The target is the Xre family antitoxin component of a toxin-antitoxin system from Leptotrichia.

Target sequence: MKSNKLKAKLREYDFNYRDFSKKIKSNVSSFNNKINGKIPFNSREIAKIKKILNLTNDEVVEIFINK

Starting nanobody (VHH), numbered sequentially along the chain: QVQLVESGGGLVQAGGSLRLSCAASGLTDDIDVMAWFRRAPGKEREFVAAIKLVSDKTYYADSVKGRFTISRDHAKNTVSLQMNSLRPEDTAVYYCAASPPVPLSKLRQPERYNYWGQGTRVTVSA

Backbone model:
Amino acid sequence: MKSNKLKAKLREYDFNYRDFSKKIKSNVSSFNNKINGKIPFNSREIAKIKKILNLTNDEVVEIFINK
Amino acid sequence: QVQLVESGGGLVQAGGSLRLSCAASGLTDDIDVMAWFRRAPGKEREFVAAIKLVSDKTYYADSVKGRFTISRDHAKNTVSLQMNSLRPEDTAVYYCAASPPVPLSKLRQPERYNYWGQGTRVTVSA
């Protein structure tokens, strides 16, 4: 997962991790591990992230699939 | 369906205060921001203030900073605009608007907002 690209998207929408974790229904501690690439986001979380940040299919592939 | 209803408009003397309210019903989980816009006679809609619904972070037009305060009541699903030190140039129809997440660079653009109220008139006399 490309952590810096996801973090840049969060900044574009003026989300901090606490606010964004609430939107995807994750606790802040788990979210910190996921956004830093320590553990993966699950498919339901990725779907929420795509919707909230208006990610294209290509952006989802770029952030979550491509190395 | 999302419905927004503004109230609290009226006639007030310059230097006075007025509090607008926006009652929201039918808000879906994806709504992230509510804002106030205004339209003066013969002019286009102008951004006034916005609030992010999760963080309560607020944003203001330079022309109203220090005079207007946007806030929300989480229990009642209402957003309010406290308008102090009113000037004749604040005379306008004030609209409540709501949207799913919007990039910060586009927060002030009325075309980015999906839902609109009917407006409430504010008249500030000299």
């Amino acid at each position: 997962m490309k952590s810096n690209k996801l973090k840049a998207k969060l900044r574009e929408y003026d989300f901090n991790y606490r606010d964004f974790s609430k939107k995807i229904k994750s606790n802040v501690s788990s979210f910190n591990n996921k956004i830093n690439g320590k553990i993966p986001f699950n498919s339901r979380e990725i779907a929420k992230i795509k919707k909230i940040l208006n990610l294209t299919n290509d952006e989802v592939v770029e952030i979550f699939i491509n190395k | 369906q999302v419905q927004l209803v503004e109230s609290g408009g009226g006639l007030v003397q310059a230097g006075g205060s007025l509090r607008l309210s926006c009652a929201a019903s039918g808000l879906t989980d994806d709504i992230d921001v509510m804002a106030w816009f205004r339209r003066a006679p013969g002019k286009e809609r102008e951004f006034v203030a916005a609030i992010k619904l999760v963080s309560d972070k607020t944003y203001y037009a330079d022309s109203v900073k220090g005079r207007f305060t946007i806030s929300r009541d989480h229990a009642k699903n209402t957003v309010s605009l406290q308008m102090n030190s009113l000037r004749p140039e604040d005379t306008a129809v004030y609209y409540c608007a709501a949207s799913p997440p919007v990039p910060l660079s586009k927060l002030r653009q009325p075309e980015r907002y999906n839902y609109w109220g009917q407006g409430t008139r504010v008249t500030v006399s000299a």

Each effect is judged from a modelled interface, so structures and outcomes alike are computed rather than measured.

Trial 1 introduces P101W into CDR3 of the starting nanobody, the initial template, and gives a large predicted loss. The proline rests against target residues Y13, F15 and I52, whereas the tryptophan variant cannot be placed reliably on the target. This hydrophobic patch probably suits a compact ring better than a bulky indole, and proline may also help to shape the loop.

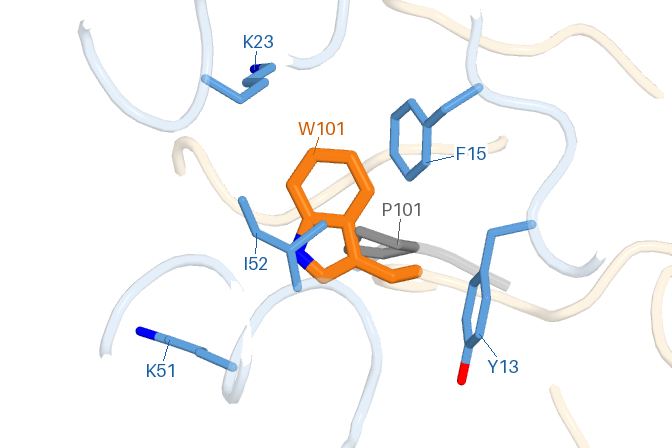
P101W is shown near target Y13, F15 and I52, with the old side chain in gray, the new one in orange and target residues in blue. Only one of the repeated predictions is pictured each time, with dashes for its possible hydrogen bonds; a bond that most other predictions lack is treated as absent in the text.

Trial 2, I31L/Y59T/L104D, underperforms the template in silico by a wide margin. In the template, the backbone of binder I31 hydrogen-bonds to target K23, and binder Y59 hydrogen-bonds to target D14. Binder L104 lies against target D14 and forms a backbone-to-backbone hydrogen bond with target E12. The variant has no dependable binding mode. An aspartate beside two acidic target residues could be repelled, and threonine may be too short to replace tyrosine, but neither effect is isolated.

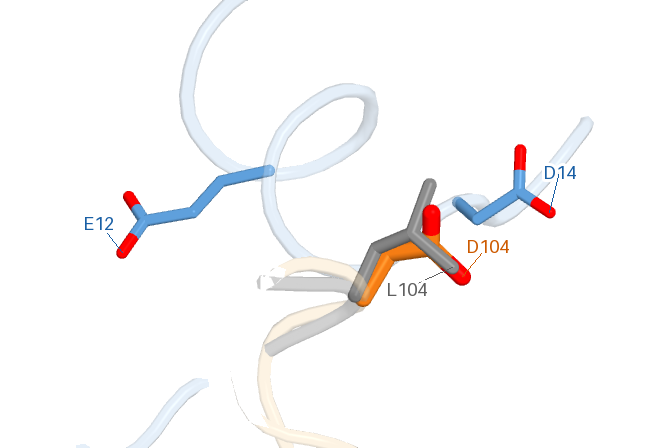
L104D is shown with target E12 and D14.

Trial 3 tests P103W, which is expected to reduce affinity. This CDR3 proline sits against target Y13, and with tryptophan the arrangement of the complex becomes uncertain. Proline rings often pack well on aromatic side chains, and a larger residue may be unable to reproduce that fit.

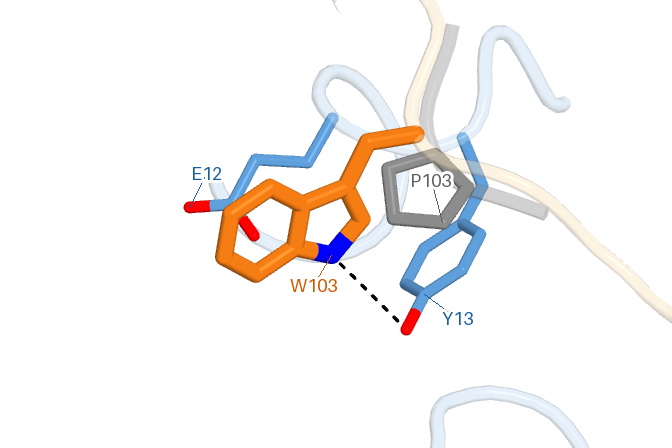
P103W is shown beside target E12 and Y13.

Trial 4 makes V54I in CDR2 and yields a predicted gain. Like valine, the isoleucine contacts target D19, K22 and K23, while the backbone hydrogen bond from binder I31 to target K23 disappears. The extra carbon may fit more closely against the aliphatic parts of the lysines, although the unchanged set of partners does not establish this. The V54I variant becomes the template.

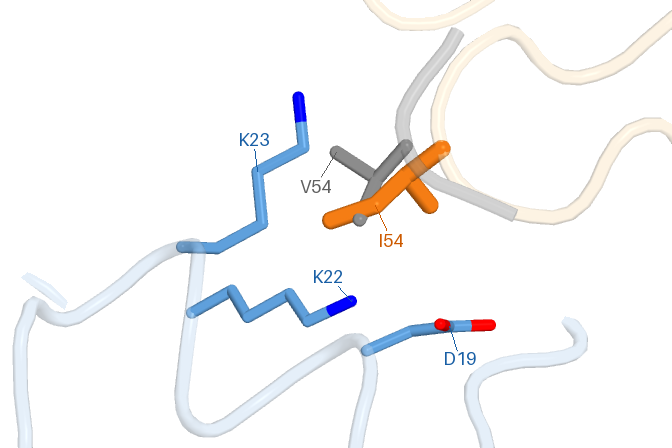
V54I is shown with target D19, K22 and K23.

Trial 5, I54D/S55Y/P101L, is expected to reduce affinity sharply. No reliable complex emerges. Aspartate would put a negative charge where binder I54 meets target D19, and tyrosine adds bulk where binder S55 only grazes that residue. Leucine removes the proline ring from target Y13, F15 and I52. Any of these changes could contribute.

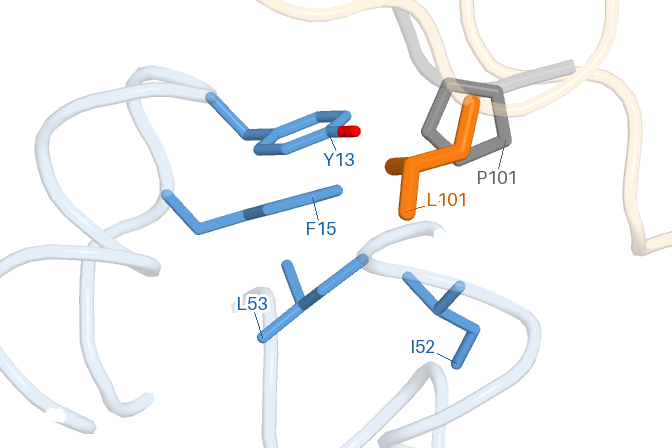
P101L, laid onto the template's pose, is shown with target Y13, F15, I52 and L53.

Trial 6 combines K57Y/P103W/L104Y, and the predicted loss is large. In the template, binder K57 forms a salt bridge with target D14, binder L104 packs against the same aspartate, and binder P103 contacts target Y13. With three aromatic replacements, the nanobody has no well-defined placement. Loss of the charge pair and crowding are both plausible, and P103W is already unfavorable alone.

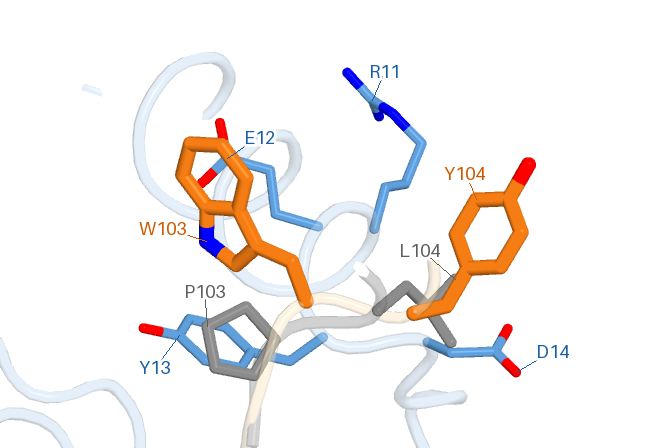
L104Y and P103W are shown with target R11, E12, Y13 and D14.

Trial 7, V102I, is neutral in silico. Valine and isoleucine both make only glancing contact with target Y13, which suggests that this CDR3 side chain contributes less than the prolines on either side. The mutation is not carried forward.

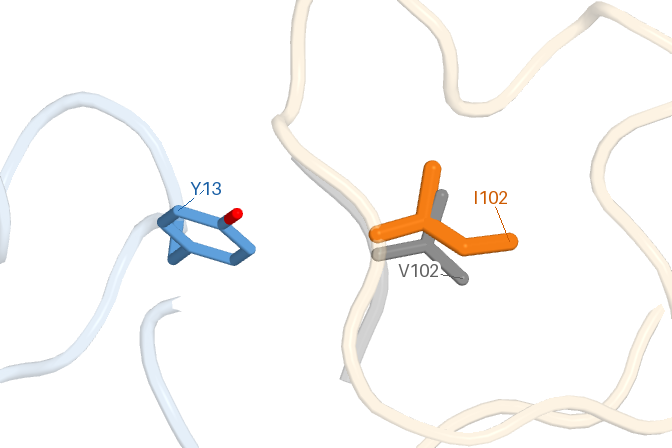
V102I is shown next to target Y13.

Trial 8 introduces I31L/D32A/S105L and strongly underperforms in silico. Binder D32, in CDR1, packs against target F15 and K23 and forms a salt bridge with that lysine. By comparison, binder I31 only brushes target K23, and binder S105 has no persistent partner. The variant cannot be positioned with confidence. Removal of the salt bridge is the most obvious suspect, though this trial does not separate the mutations.

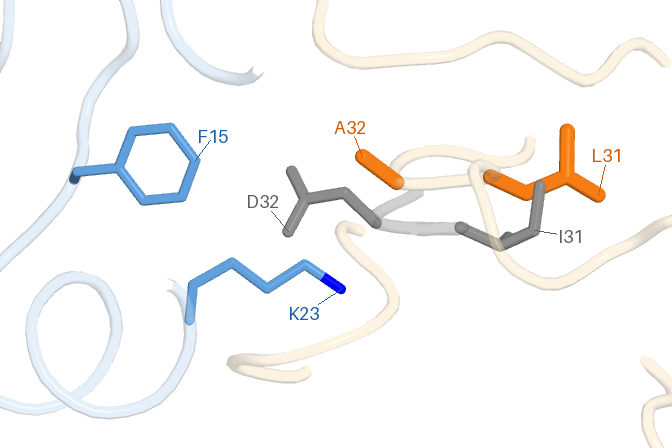
D32A and I31L are shown with target F15 and K23.

Trial 9 reverses a charge with D32K, producing a large predicted loss. The aspartate that pairs with target K23 gives way to another lysine, and the model finds no convincing complex. Replacing an attraction with a likely repulsion would account for this.

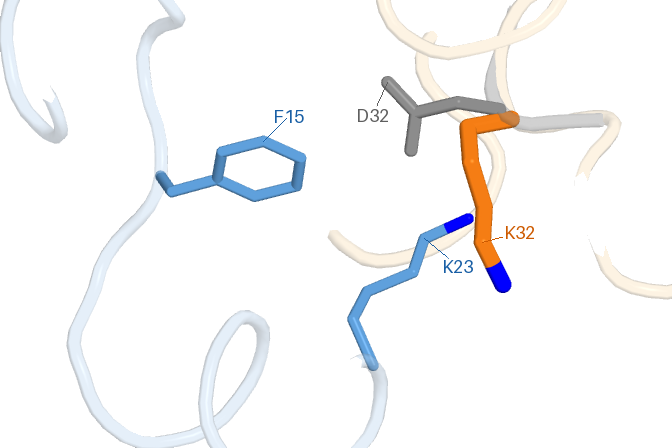
D32K, superimposed on the template's pose, is shown with target F15 and K23.

In trial 10, D32P is expected to reduce affinity greatly. Proline cannot form the salt bridge with target K23, and it also restricts the CDR1 backbone. The variant's binding geometry is too uncertain to distinguish these effects.

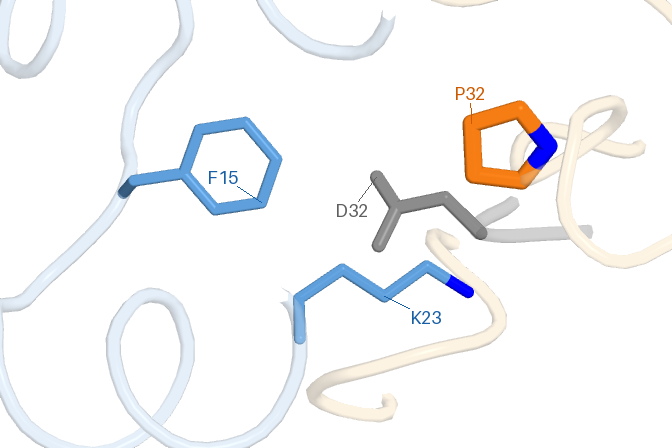
D32P is shown beside target F15 and K23.

Trial 11 repeats P101W, now on the template carrying V54I, and again gives a large predicted loss. The proline's contacts with target Y13, F15 and I52 give way to an unresolved binding mode. The change in CDR2 evidently does not compensate for tryptophan here.

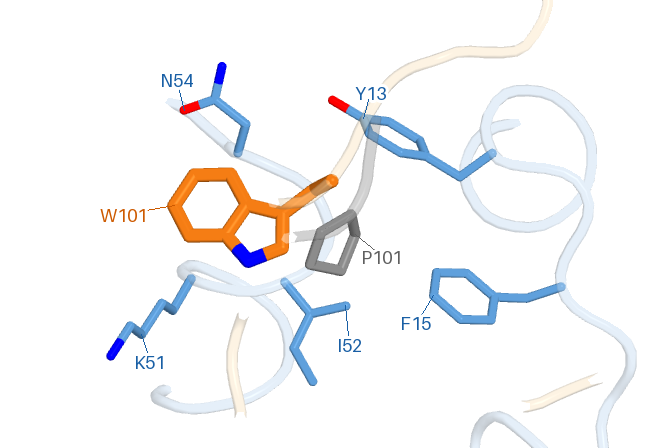
P101W is shown with target Y13, F15, K51, I52 and N54.

Trial 12 tests D32A alone, which underperforms heavily in silico. Alanine lacks the carboxylate that pairs with target K23 and offers little surface to target F15, and no trustworthy placement results. Since it adds neither bulk nor positive charge, the loss probably reflects the missing aspartate interactions. This mutation could be enough to explain trial 8.

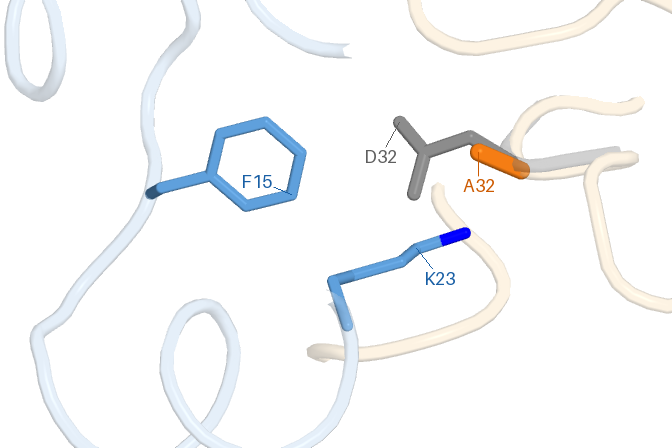
D32A, laid onto the template's pose, is shown with target F15 and K23.

Trial 13, D32F, gives a predicted loss. Phenylalanine keeps the packing against target F15 and K23 and also reaches target I52, but the salt bridge is gone and binder P101 loses contact with target F15. Hydrophobic contact may explain why the penalty is milder than with alanine, proline or lysine, yet it does not appear to replace the charge pair.

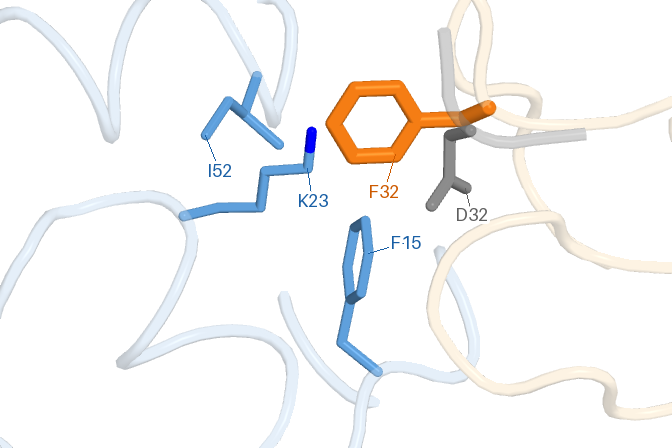
D32F is shown with target F15, K23 and I52.

Trial 14 applies I54N/S55R/L104Y and is expected to reduce affinity. The new arginine forms a salt bridge with target D14 and hydrogen-bonds to its backbone. However, the asparagine touches only target D19, giving up the isoleucine's contacts with target K22 and K23. The tyrosine preserves the backbone bond to target E12, but neither it nor binder K57 now packs against target D14. The lost packing seems to outweigh the added polar interactions.

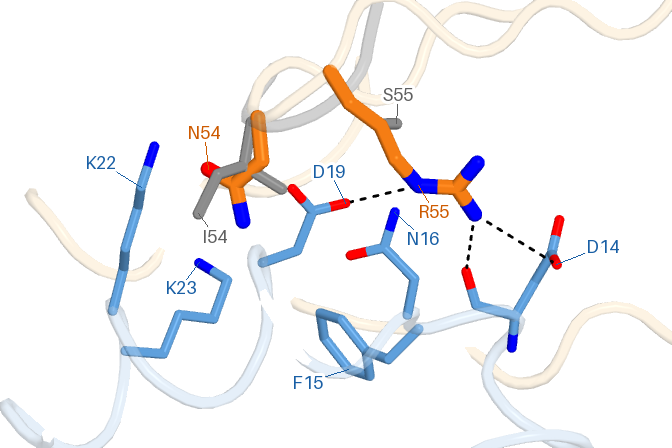
I54N and S55R are shown with target D14, D19, K22 and K23.

Trial 15, D30I/P103S/Q109K, brings a large predicted loss. Binder D30 and Q109 make no lasting contact with the target, whereas binder P103 lies against target Y13. The variant's orientation is undetermined. Losing the proline is a reasonable explanation, consistent with trial 3, but the two charge changes could also act indirectly.

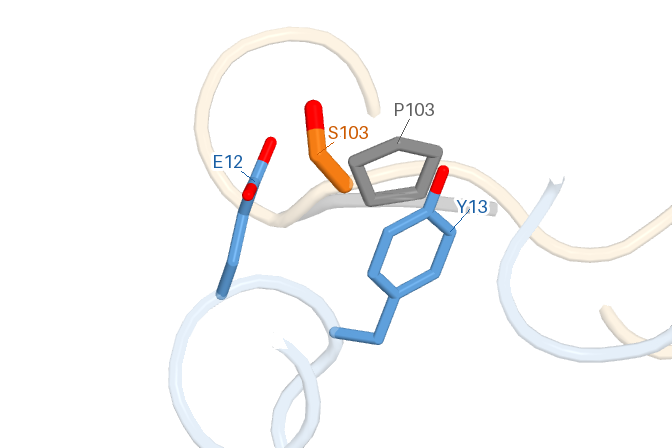
P103S is shown near target E12 and Y13.

In trial 16, D32I/S55N/V102I underperforms the template in silico. Binder I32 retains contact with target F15 but loses both the packing and the salt bridge with target K23, which gains a hydrogen bond to the backbone of binder D29. Binder N55 packs against and hydrogen-bonds to target D19, which serine scarcely reaches, and binder I102 remains marginal at target Y13. Given the single mutations at binder position 32, the missing salt bridge is the likeliest cause and could mask a benefit from S55N.

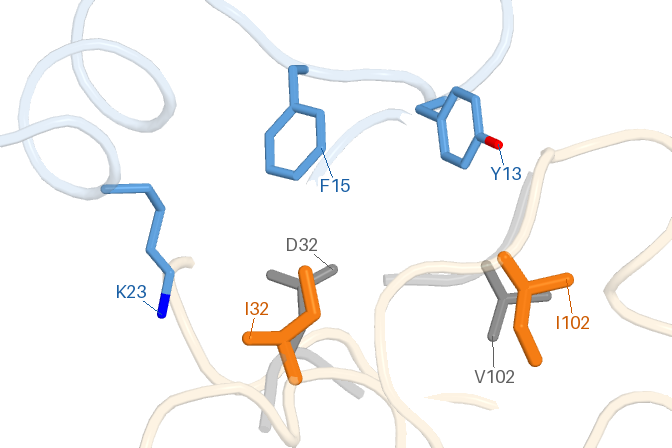
D32I and V102I are shown with target Y13, F15 and K23.

Trial 17 combines D32W/S55Y/L104I, with a steep reduction in expected affinity. The mutations remove the charged partner of target K23, place a large ring near target D19 and alter the branching of the side chain on target D14. The modelled complex is too uncertain to show new contacts, but the result agrees with the other replacements of binder D32.

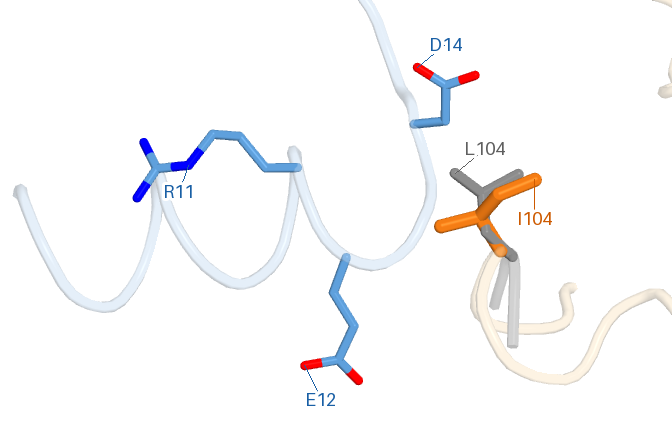
L104I is shown with target R11, E12 and D14.

Trial 18, V33I/S55N/S99V, outperforms the template in silico. Asparagine again turns the serine's slight contact with target D19 into packing and a hydrogen bond, this time with binder D32 intact. Binder positions 33 and 99 have no stable target contact before or after. Elsewhere, binder K52 gains packing against target F15 and the backbone of binder P101 gains a hydrogen bond to target N54, while binder I54 loses contact with target K23. S55N offers the most direct explanation, but the other mutations may adjust the loops, so the gain belongs to the set. All three enter the template.

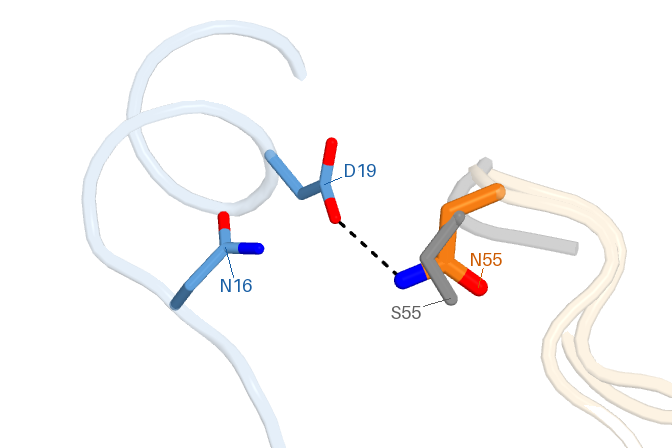
S55N is shown with target N16 and D19.

Trial 19 makes K52L in CDR2 and results in a large predicted loss. The lysine hydrogen-bonds to the backbone of target Y13 and lies against target F15, whereas leucine makes no consistent contact. The position appears to need the reach and terminal donor of lysine, both of which leucine lacks. The template is retained.

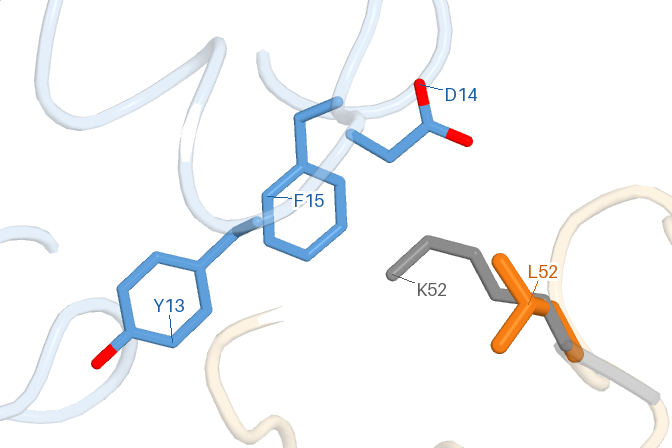
K52L is shown with target Y13, D14 and F15.

The best design is that of trial 18, which carries V33I/V54I/S55N/S99V relative to the start: QVQLVESGGGLVQAGGSLRLSCAASGLTDDIDIMAWFRRAPGKEREFVAAIKLINDKTYYADSVKGRFTISRDHAKNTVSLQMNSLRPEDTAVYYCAAVPPVPLSKLRQPERYNYWGQGTRVTVSA

It far outperforms the starting nanobody in silico, although its interface is predicted with only moderate confidence.

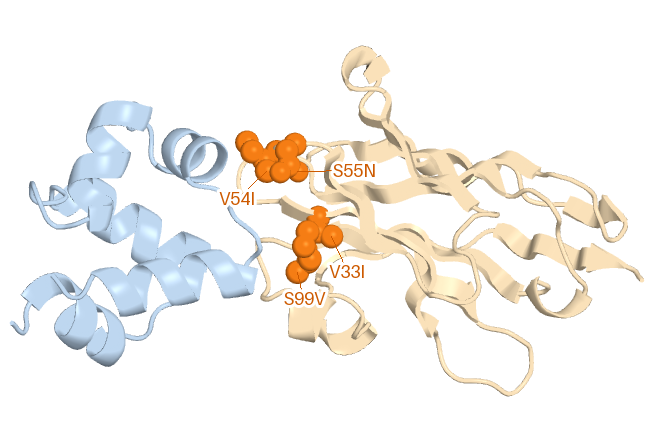
The final complex is shown with the target in pale blue, the binder in pale orange and the V33I/V54I/S55N/S99V side chains as orange spheres.

Against this target, the predictions favor compact packing on a hydrophobic patch, surrounded by well-matched polar contacts. Single mutations give the clearest support for four binder residues: D32 as the acidic partner of target K23, K52 as a long donor to the backbone of target Y13, P101 against target Y13, F15 and I52, and P103 against target Y13. Near target D19, isoleucine is preferred to valine at binder position 54, and a hydrogen-bonding asparagine at position 55 is part of a favorable combination. Binder K57, Y59 and L104 surround target D14 with a positive charge, a hydrogen bond and aliphatic packing, and they appear worth keeping, though they are changed only alongside other residues. The predictions disfavor removing the charge at binder position 32, replacing the lysine at 52 with leucine, and putting tryptophan in place of either interface proline. In these models, added contacts tend not to pay when they cost an existing salt bridge or close packing.